# Fitting an antibody Fv to PatD

A proline, the one amino acid whose side chain loops back onto its own backbone, sits in a helix just after two acidic residues in the heterocyst frequency control protein PatD from Cyanophyceae. This protein is the target, and the binder is an antibody Fv with two chains, VH and VL.

Target sequence: MTAPPYLEQVRVLQQALDEPIWEQALIEPTQLKQQIQTVKELYTQYQWLSQPDVVEENLAQRFRSIVVEIDKQLRLLEIDGLFLQNARQAATQTQRRDQIRDRLVLLNRYCEALLQL

Starting Fv: VH: EVQLQESGPSLVKPSQTLSLTCSVTGDSVTSVLWSWIRKFPGNKLEYMGYIYSNGKTYYHPSLKSRISITRDTSKNQYYLQLNSVTTEDTATYYCARGLGSYWGQGTSVTVSS VL: DIVLTQSPATLSVTPGDSVSLSCRASQSVRPYLHWYQQKSHESPRLLIKYADILVSGIPSRFSGSGSGTDFTLSINSVETEDFGMYFCQQISSDPLTFGGGTKLEIK

Backbone model:
């Protein structure tokens, strides 16, 4: 059984970043934790950083630079989730939700950049 | 494939309650938030409100005193009630997944005596 | 309430032209702005989310740009199926609001 094609992997990851899922998750701590875990598991499953020939050689540098940014943003997203979970004041909760939304926008842009390689 | 279908009366008299149903297939009314949006004559869109998966609601402030959004999870449906309608409530009413990722076909409602 | 002002109200073009539609917000909505298309007798369809992210299945001739208060939807080489209404929507703060729309019509 062969792994799904690279472009299909990128589309699946981007679908897991879908706006209605996350707007709901931002108000429900259990759902937020689940969605962060779902996205992390997809990314980990694809093993893009450890696969030398995912794309053609002439695209390899740009591919790796984008994936490094995705990796970074996913680690920061998990931290953002913890900060939101621990926030006690309404103003702080709003700030943390906006930070998560900004992270999701960046991740969506990186997925689109991968689709355009 | 997610599909949404509005149903309800096409004609309502002033001062009555407008009741609409959104039937959802291909997704659960408890998986994400779901919205009601209306389009007035002249192409003006108004976001009426939404219901979260936990049952909490948000309503547009101008409608808050007369709007109710509810759901029935066993039927996979959610509902709009708009009390005390006037001719200014004449519009096409849409249900939508999330904040607008998928829209129903829309149902035209006229408020007239 | 955040007011979204779309311009022009009507844009008459010939298939093959490239066009830009403007949406201006009364205050910053950061990148939290979506674009919709509504053709005659159809429901709205999401084209662009978060100002510049193309929705899967939407043709690549559509693109979005902008942040803060000034946003643009661009259509490179308009096709006959593109004629209809275009709306912007802000999702930055409640109440969520829509622009007044731009009608894209054949010249």
């Amino acid at each position: 059984m062969t792994a799904p094609p690279y472009l299909e992997q990128v589309r699946v990851l981007q679908q897991a970043l879908d706006e209605p899922i996350w707007e709901q998750a931002l108000i429900e701590p259990t759902q937020l934790k689940q969605q962060i875990q779902t996205v992390k598991e997809l990314y980990t499953q694809y093993q893009w950083l450890s696969q030398p020939d995912v794309v053609e050689e002439n695209l390899a540098q740009r591919f790796r630079s984008i994936v490094v940014e995705i990796d970074k943003q996913l680690r920061l997203l998990e931290i953002d989730g913890l900060f939101l979970q621990n926030a006690r004041q309404a103003a702080t909760q709003t700030q943390r939700r906006d930070q998560i939304r900004d992270r999701l926008v960046l991740l969506n842009r990186y997925c689109e950049a991968l689709l355009q390689l | 494939e997610v599909q949404l279908q509005e149903s309800g009366p096409s004609l309502v008299k002033p001062s009555q309650t407008l009741s609409l149903t959104c039937s959802v297939t291909g997704d659960s009314v408890t998986s994400v938030l779901w919205s009601w949006i209306r389009k007035f004559p002249g192409n003006k869109l108004e976001y009426m409100g939404y219901i979260y998966s936990n049952g909490k609601t948000y309503y547009h402030p101008s409608l808050k005193s007369r709007i109710s959004i509810t759901r029935d999870t066993s039927k996979n449906q959610y509902y709009l009630q708009l009390n005390s309608v006037t001719t200014e409530d004449t519009a096409t009413y849409y249900c939508a997944r999330g904040l607008g990722s998928y829209w129903g076909q829309g149902t035209s409602v006229t408020v007239s005596s | 309430d955040i007011v979204l002002t779309q311009s022009p109200a009507t844009l008459s073009v010939t298939p093959g032209d490239s066009v830009s539609l403007s949406c201006r917000a009364s205050q910053s909505v950061r990148p939290y702005l979506h674009w919709y298309q509504q053709k005659s007798h159809e429901s709205p369809r999401l084209l662009i989310k978060y100002a510049d992210i193309l929705v899967s299945g939407i043709p690549s001739r559509f693109s979005g740009s902008g942040s803060g208060t000034d946003f643009t939807l661009s259509i490179n080489s308009v096709e006959t199926e593109d004629f209809g209404m275009y709306f912007c929507q802000q999702i930055s703060s409640d109440p969520l609001t829509f622009g007044g729309g731009t009608k894209l019509e054949i010249k």

All structures here are computed, and so is every verdict on whether a mutation helps, harms or preserves binding; nothing is measured.

Residues are numbered sequentially along each chain, not by an antibody numbering scheme. Each design is compared with the parent sequence, the best one up to that point. The first parent is the starting Fv, which the modelling cannot place reliably on PatD.

## VH G98S/L99F and VL Y50R

What follows from a serine and a phenylalanine in CDR-H3, together with an arginine in CDR-L2?

Prediction: These mutations are expected to reduce affinity. Neither the design nor its parent has a dependable position on the target, so contacts cannot explain the difference. The parent sequence stays.

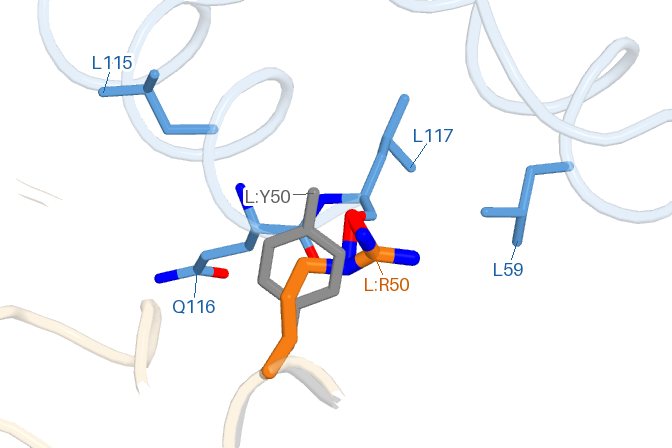
VL Y50R near target L59, L115, Q116 and L117, with the old binder laid onto the new pose; old side chains are gray, new ones orange and target residues blue. Here and below, any dashes link polar atoms that lie close in one sampled model; the text counts only contacts that most of the models share.

## VH K56D

What does reversing a charge in CDR-H2 do?

Prediction: With VH K56D, predicted affinity falls. The binding position remains uncertain, leaving no structural explanation, and the mutation is set aside.

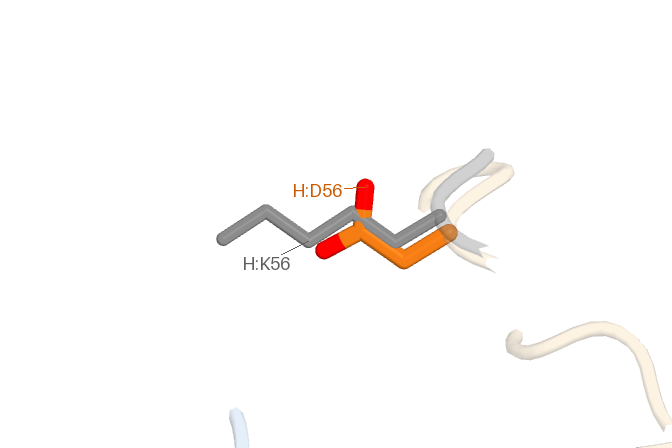
VH K56D, with no target residue near enough to draw.

## VH V32I/R97Y and VL Y32K

How does the Fv fare with a larger hydrophobic residue in CDR-H1, tyrosine for arginine in CDR-H3 and lysine for tyrosine in CDR-L1?

Prediction: This design is inferior by the score. It too lacks a trustworthy pose, and the three effects cannot be separated. None of the mutations is kept.

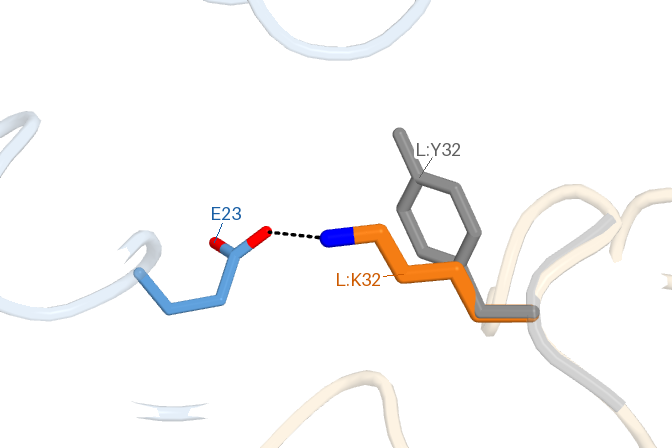
VL Y32K and target E23, with the old binder laid onto the new pose.

## VH S53L/L99F/S101E

What happens with leucine in CDR-H2, plus phenylalanine and glutamate in CDR-H3?

Prediction: The combination is expected to reduce affinity. Again there is no reliable interface to interpret, and the starting Fv remains the parent.

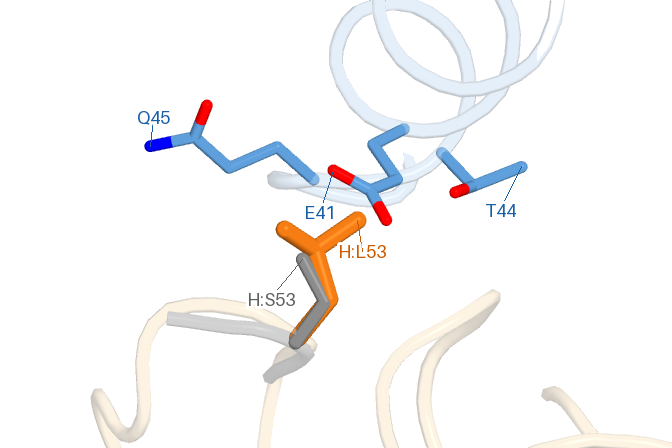
VH S53L near target E41, T44 and Q45, with the old binder laid onto the new pose.

## VH S31K/K56D and VL D94E

What comes of a lysine in CDR-H1, the CDR-H2 charge reversal and a longer acidic side chain in CDR-L3?

Prediction: Predicted affinity rises, and the Fv now settles into a credible pose. VH K31 only grazes target Q24, while VH D56 and VL E94 make no consistent contact, so their direct interactions hardly explain the gain. VH K56D was unfavorable alone, and no single mutation can be credited here. All three enter the parent sequence.

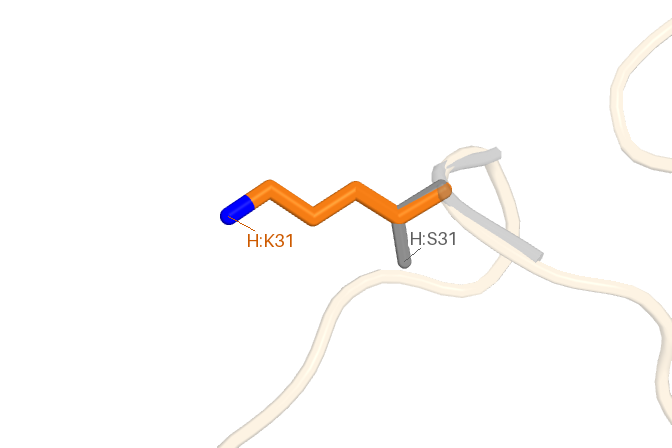
VH S31K, with no target residue near enough to draw.

## VH Y52V

What is the effect of exchanging a CDR-H2 tyrosine for valine?

Prediction: VH Y52V is expected to reduce affinity. The tyrosine lies against target Q24 and I27; with valine, the pose becomes uncertain. A short, branched side chain probably cannot cover the surface that the broad ring does. The tyrosine stays.

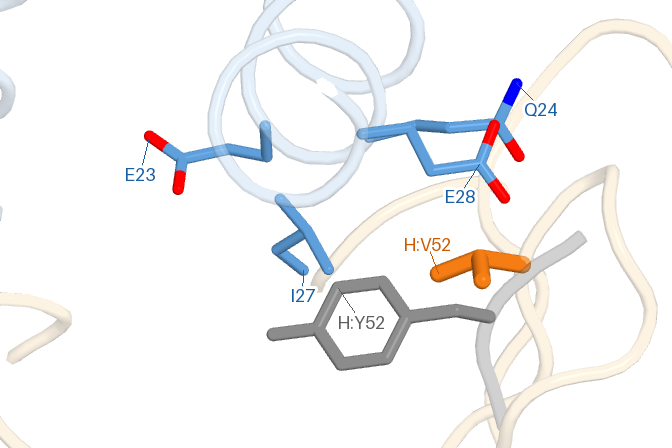
VH Y52V with target E23, Q24, I27 and E28.

## VH L99K

How does lysine compare with leucine in CDR-H3?

Prediction: With VH L99K, predicted affinity rises sharply. The leucine rests against target E19 and E23, and its backbone hydrogen-bonds to E19. Lysine gives up the E19 contacts but still lies along E23 and adds a salt bridge to it.

Lysine offers a hydrocarbon stem for packing and a positive tip for an acidic partner. That pairing apparently outweighs both a nearby like charge, target R101, and the loss of a hydrogen bond from VH S53 to target Q31. The mutation joins the parent sequence.

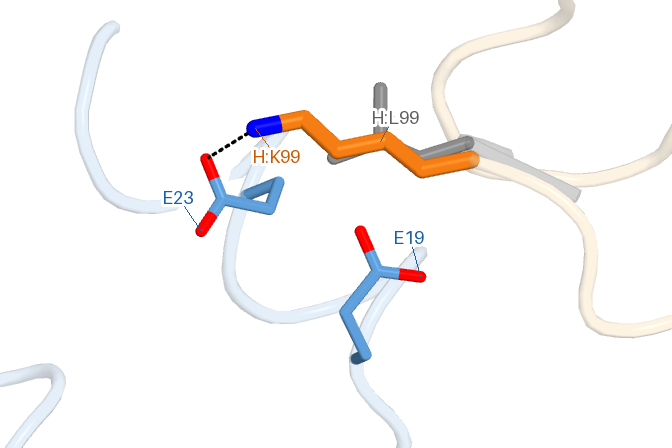
VH L99K with target E19 and E23.

## VH Y52E/N54S/G98L

What results from glutamate and serine in CDR-H2, with leucine replacing the glycine at VH 98 in CDR-H3?

Prediction: The design is far inferior by the score and has no dependable pose. In the parent, VH Y52 covers target Q24 and I27, VH N54 brushes Q24, I27 and E28, and VH G98 lightly meets E19 and P20. Losing the ring or crowding the glycine's position could each contribute. The set is discarded.

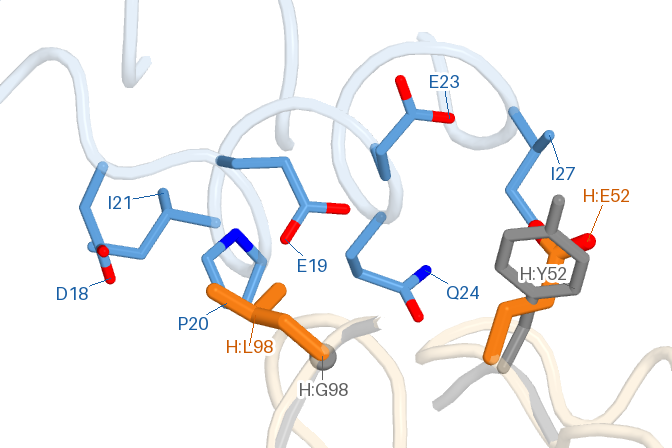
VH Y52E/G98L laid onto the parent's pose, with target D18 to I21, E23, Q24 and I27.

## VH Y52E

What does that CDR-H2 glutamate do on its own?

Prediction: VH Y52E is expected to reduce affinity greatly. Glutamate still reaches target I27, but loses the tyrosine's packing on Q24 and puts a negative charge near target E28. Poorer coverage and repulsion are the likely costs.

Elsewhere, VH S53 gains a hydrogen bond to target Q31, VH S101 meets P20, and VL Y50 packs against E19 while losing its backbone hydrogen bond to R109. These rearrangements do not compensate, and the parent is unchanged.

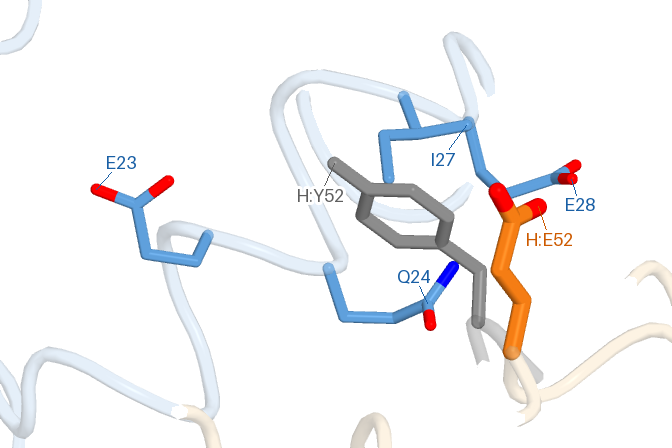
VH Y52E with target E23, Q24, I27 and E28.

## VH S53R

What happens when the neighboring CDR-H2 serine becomes arginine?

Prediction: Predicted affinity falls steeply with VH S53R. Serine packs against target Q24 and hydrogen-bonds to it through both backbone and side chain. Arginine loses the side-chain bond but keeps the rest, adding a salt bridge to target E28 and both packing and a hydrogen bond to Q31.

These attractive contacts do not explain the result. Accommodating a long, charged side chain here may cost more than it returns, so arginine is not adopted.

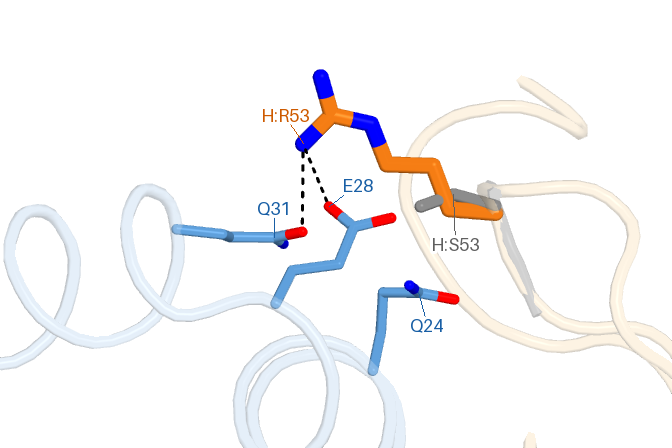
VH S53R with target Q24, E28 and Q31.

## VH K31R

Does it matter which positive residue occupies this CDR-H1 position?

Prediction: VH K31R leaves predicted affinity essentially unchanged. Lysine skims target Q24 and Q31, and arginine does the same while also brushing I21. Such peripheral contacts probably distinguish little between the two. The parent keeps lysine.

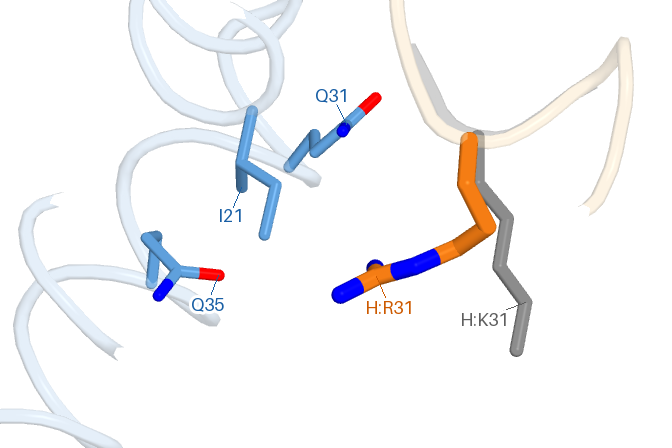
VH K31R with target I21, Q31 and Q35.

## VH S53K/D56F and VL D52A

How do lysine and phenylalanine in CDR-H2 combine with alanine in CDR-L2?

Prediction: This design is much inferior by the score, and its placement is unreliable. In the parent, VH S53 hydrogen-bonds to target Q24, VH D56 just reaches I27, and VL D52 forms a salt bridge with R109. Alanine cannot make that bridge, and lysine may share arginine's difficulty at VH 53, though neither is isolated as the cause. All three mutations are dropped.

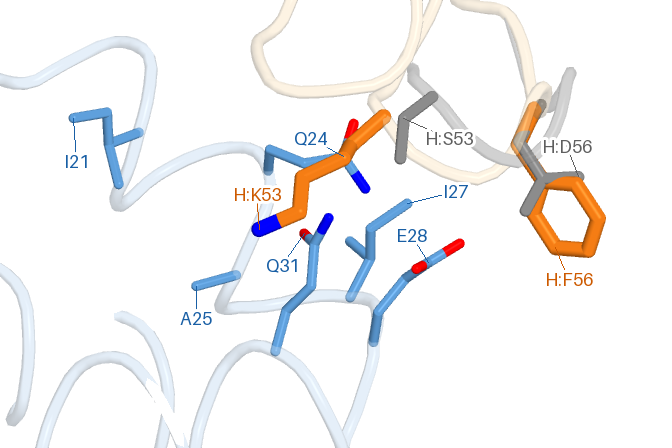
VH S53K/D56F laid onto the parent's pose, with target I21, Q24, A25, I27, E28 and Q31.

## VH G98R

What does arginine do in place of glycine at this CDR-H3 position?

Prediction: VH G98R is expected to reduce affinity substantially. Glycine makes light contact with target E19 and P20, whereas the arginine design has no clear pose. Despite the acidic neighbor, there may be no room for a side chain, or the loop may need a backbone shape that glycine adopts more easily. Glycine is retained.

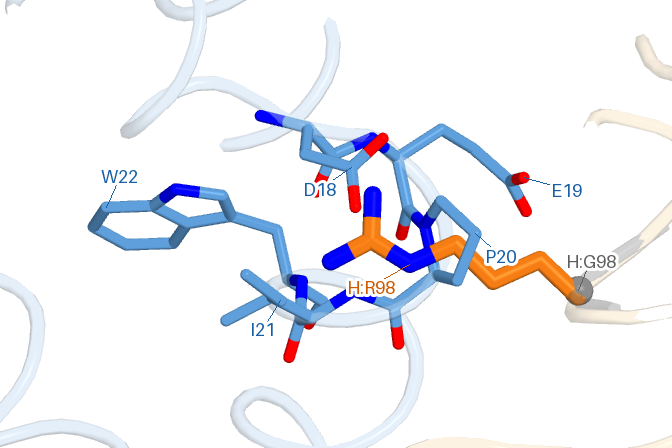
VH G98R laid onto the parent's pose, with target D18, E19, P20, I21 and W22.

## VH L33F/G98A/S101N

What follows from modestly enlarging one residue in CDR-H1 and two in CDR-H3?

Prediction: Predicted affinity drops markedly, and the Fv can no longer be placed with confidence. The parent's VH L33 sits against target E23, with VH G98 grazing E19 and P20 and VH S101 grazing P20. Added bulk around this helix may spoil a close fit, but the responsible mutation is unknown. The parent stands.

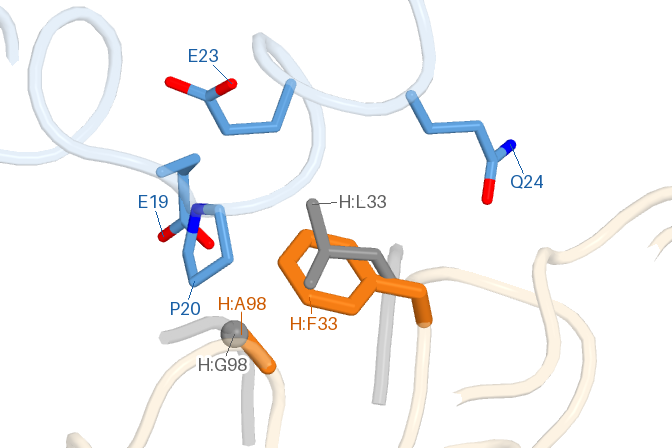
VH L33F/G98A with target E19, P20, E23 and Q24.

## VH S53G

What is the effect of removing the side chain at VH 53 in CDR-H2?

Prediction: VH S53G is expected to enhance affinity. Serine's packing and side-chain hydrogen bond to target Q24 disappear, while the backbone hydrogen bond survives. Lost contacts cannot themselves explain a gain. Taken with the arginine result, this suggests that the loop benefits from minimal bulk or from glycine's backbone freedom. The mutation is carried into the parent sequence.

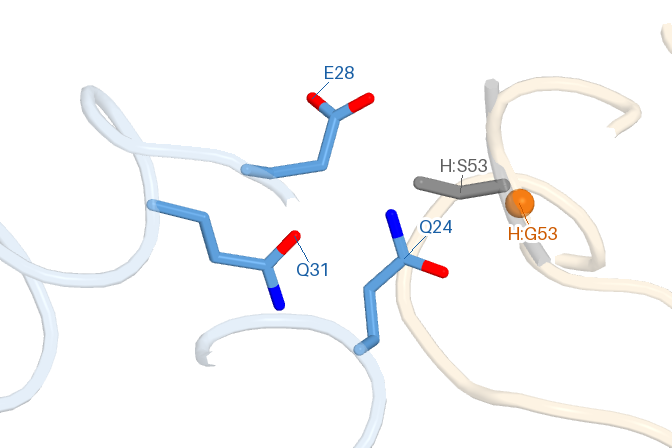
VH S53G with target Q24, E28 and Q31.

## VL S92E

What does an extra negative charge in CDR-L3 do?

Prediction: VL S92E is about level with the parent by the score. Neither serine nor glutamate consistently touches the target, which may explain the indifference. A backbone-to-backbone hydrogen bond appears between VH L33 and target P20 without a clear benefit. Serine stays.

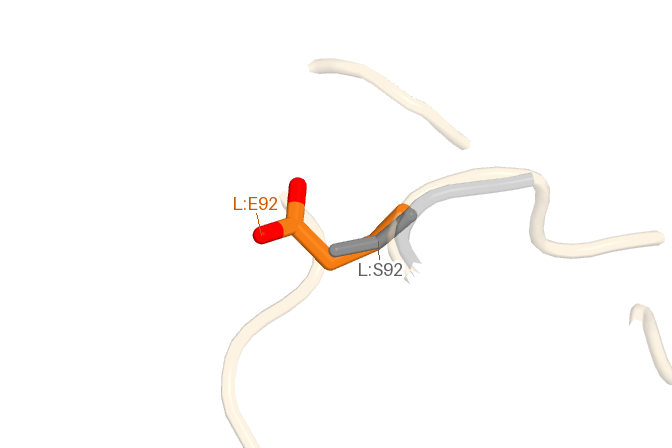
VL S92E, with no target residue near enough to draw.

## VH V32T/G53S/K99L

What happens with threonine in CDR-H1 and the original residues restored at VH 53 and 99?

Prediction: Predicted affinity falls a long way, and the pose becomes uncertain. In the parent, VH V32 nestles against target P20 and I21, VH G53 bonds to Q24 through its backbone, and VH K99 pairs with E23. Undoing two favorable mutations probably accounts for much of the loss. A polar threonine may also suit the hydrophobic patch poorly, but its share is unknown. This design is not kept.

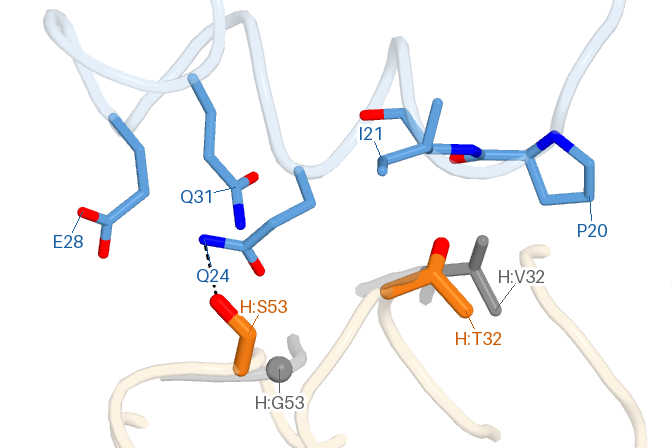
VH V32T/G53S with target P20, I21, Q24, E28 and Q31.

## The resulting Fv

The best design carries VH S31K/S53G/K56D/L99K and VL D94E. It is far superior to the starting Fv by the score, and its interface is predicted with confidence.

Final sequence: VH: EVQLQESGPSLVKPSQTLSLTCSVTGDSVTKVLWSWIRKFPGNKLEYMGYIYGNGDTYYHPSLKSRISITRDTSKNQYYLQLNSVTTEDTATYYCARGKGSYWGQGTSVTVSS VL: DIVLTQSPATLSVTPGDSVSLSCRASQSVRPYLHWYQQKSHESPRLLIKYADILVSGIPSRFSGSGSGTDFTLSINSVETEDFGMYFCQQISSEPLTFGGGTKLEIK

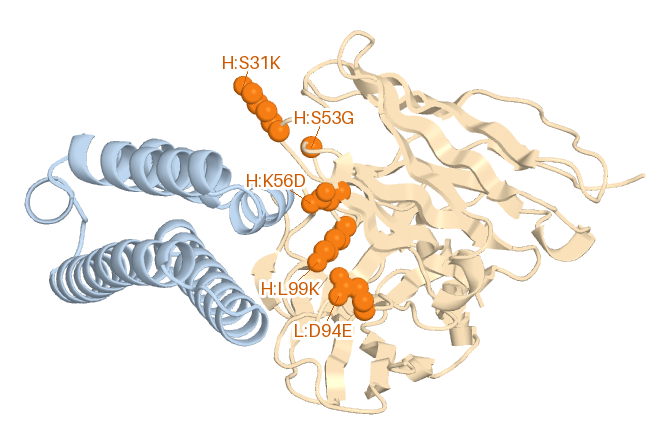
The whole final complex, with the target pale blue, the binder pale orange and side chains that differ from the start as orange spheres.

## What PatD asks of a binder

On the VH side, the predictions favor a long, positive side chain at position 99 to pair with target E23, and an aromatic ring at 52 to cover target Q24 and I27. They favor glycine at 53, whose backbone bonds to target Q24, and at 98, beside target E19 and P20. Lysine and arginine serve about equally at VH 31, where the final lysine's backbone bonds to target Q31.

Other modelled contacts suggest what to preserve, although no single mutation tests them. Hydrophobic VH V32 meets target P20 and I21, polar VH N54 hydrogen-bonds to E28, and positive VH R97 pairs with D18 while resting on P20.

VL engages a second stretch of the target. Its R30 and D52 form salt bridges with target D102 and R109, respectively. VL Y32 lies against target R101 and V105 and hydrogen-bonds to D102. VL Y50 covers target V105 and bonds through its backbone to R109, while VL I53 packs against N108 and R109.

The predictions disfavor valine or glutamate at VH 52, arginine at VH 53, and enlarging VH 98, most clearly to arginine. Acidic residues nearby are not reason enough to add a positive charge: among the single mutations, doing so is favored at VH 99 and strongly disfavored at VH 53 and 98.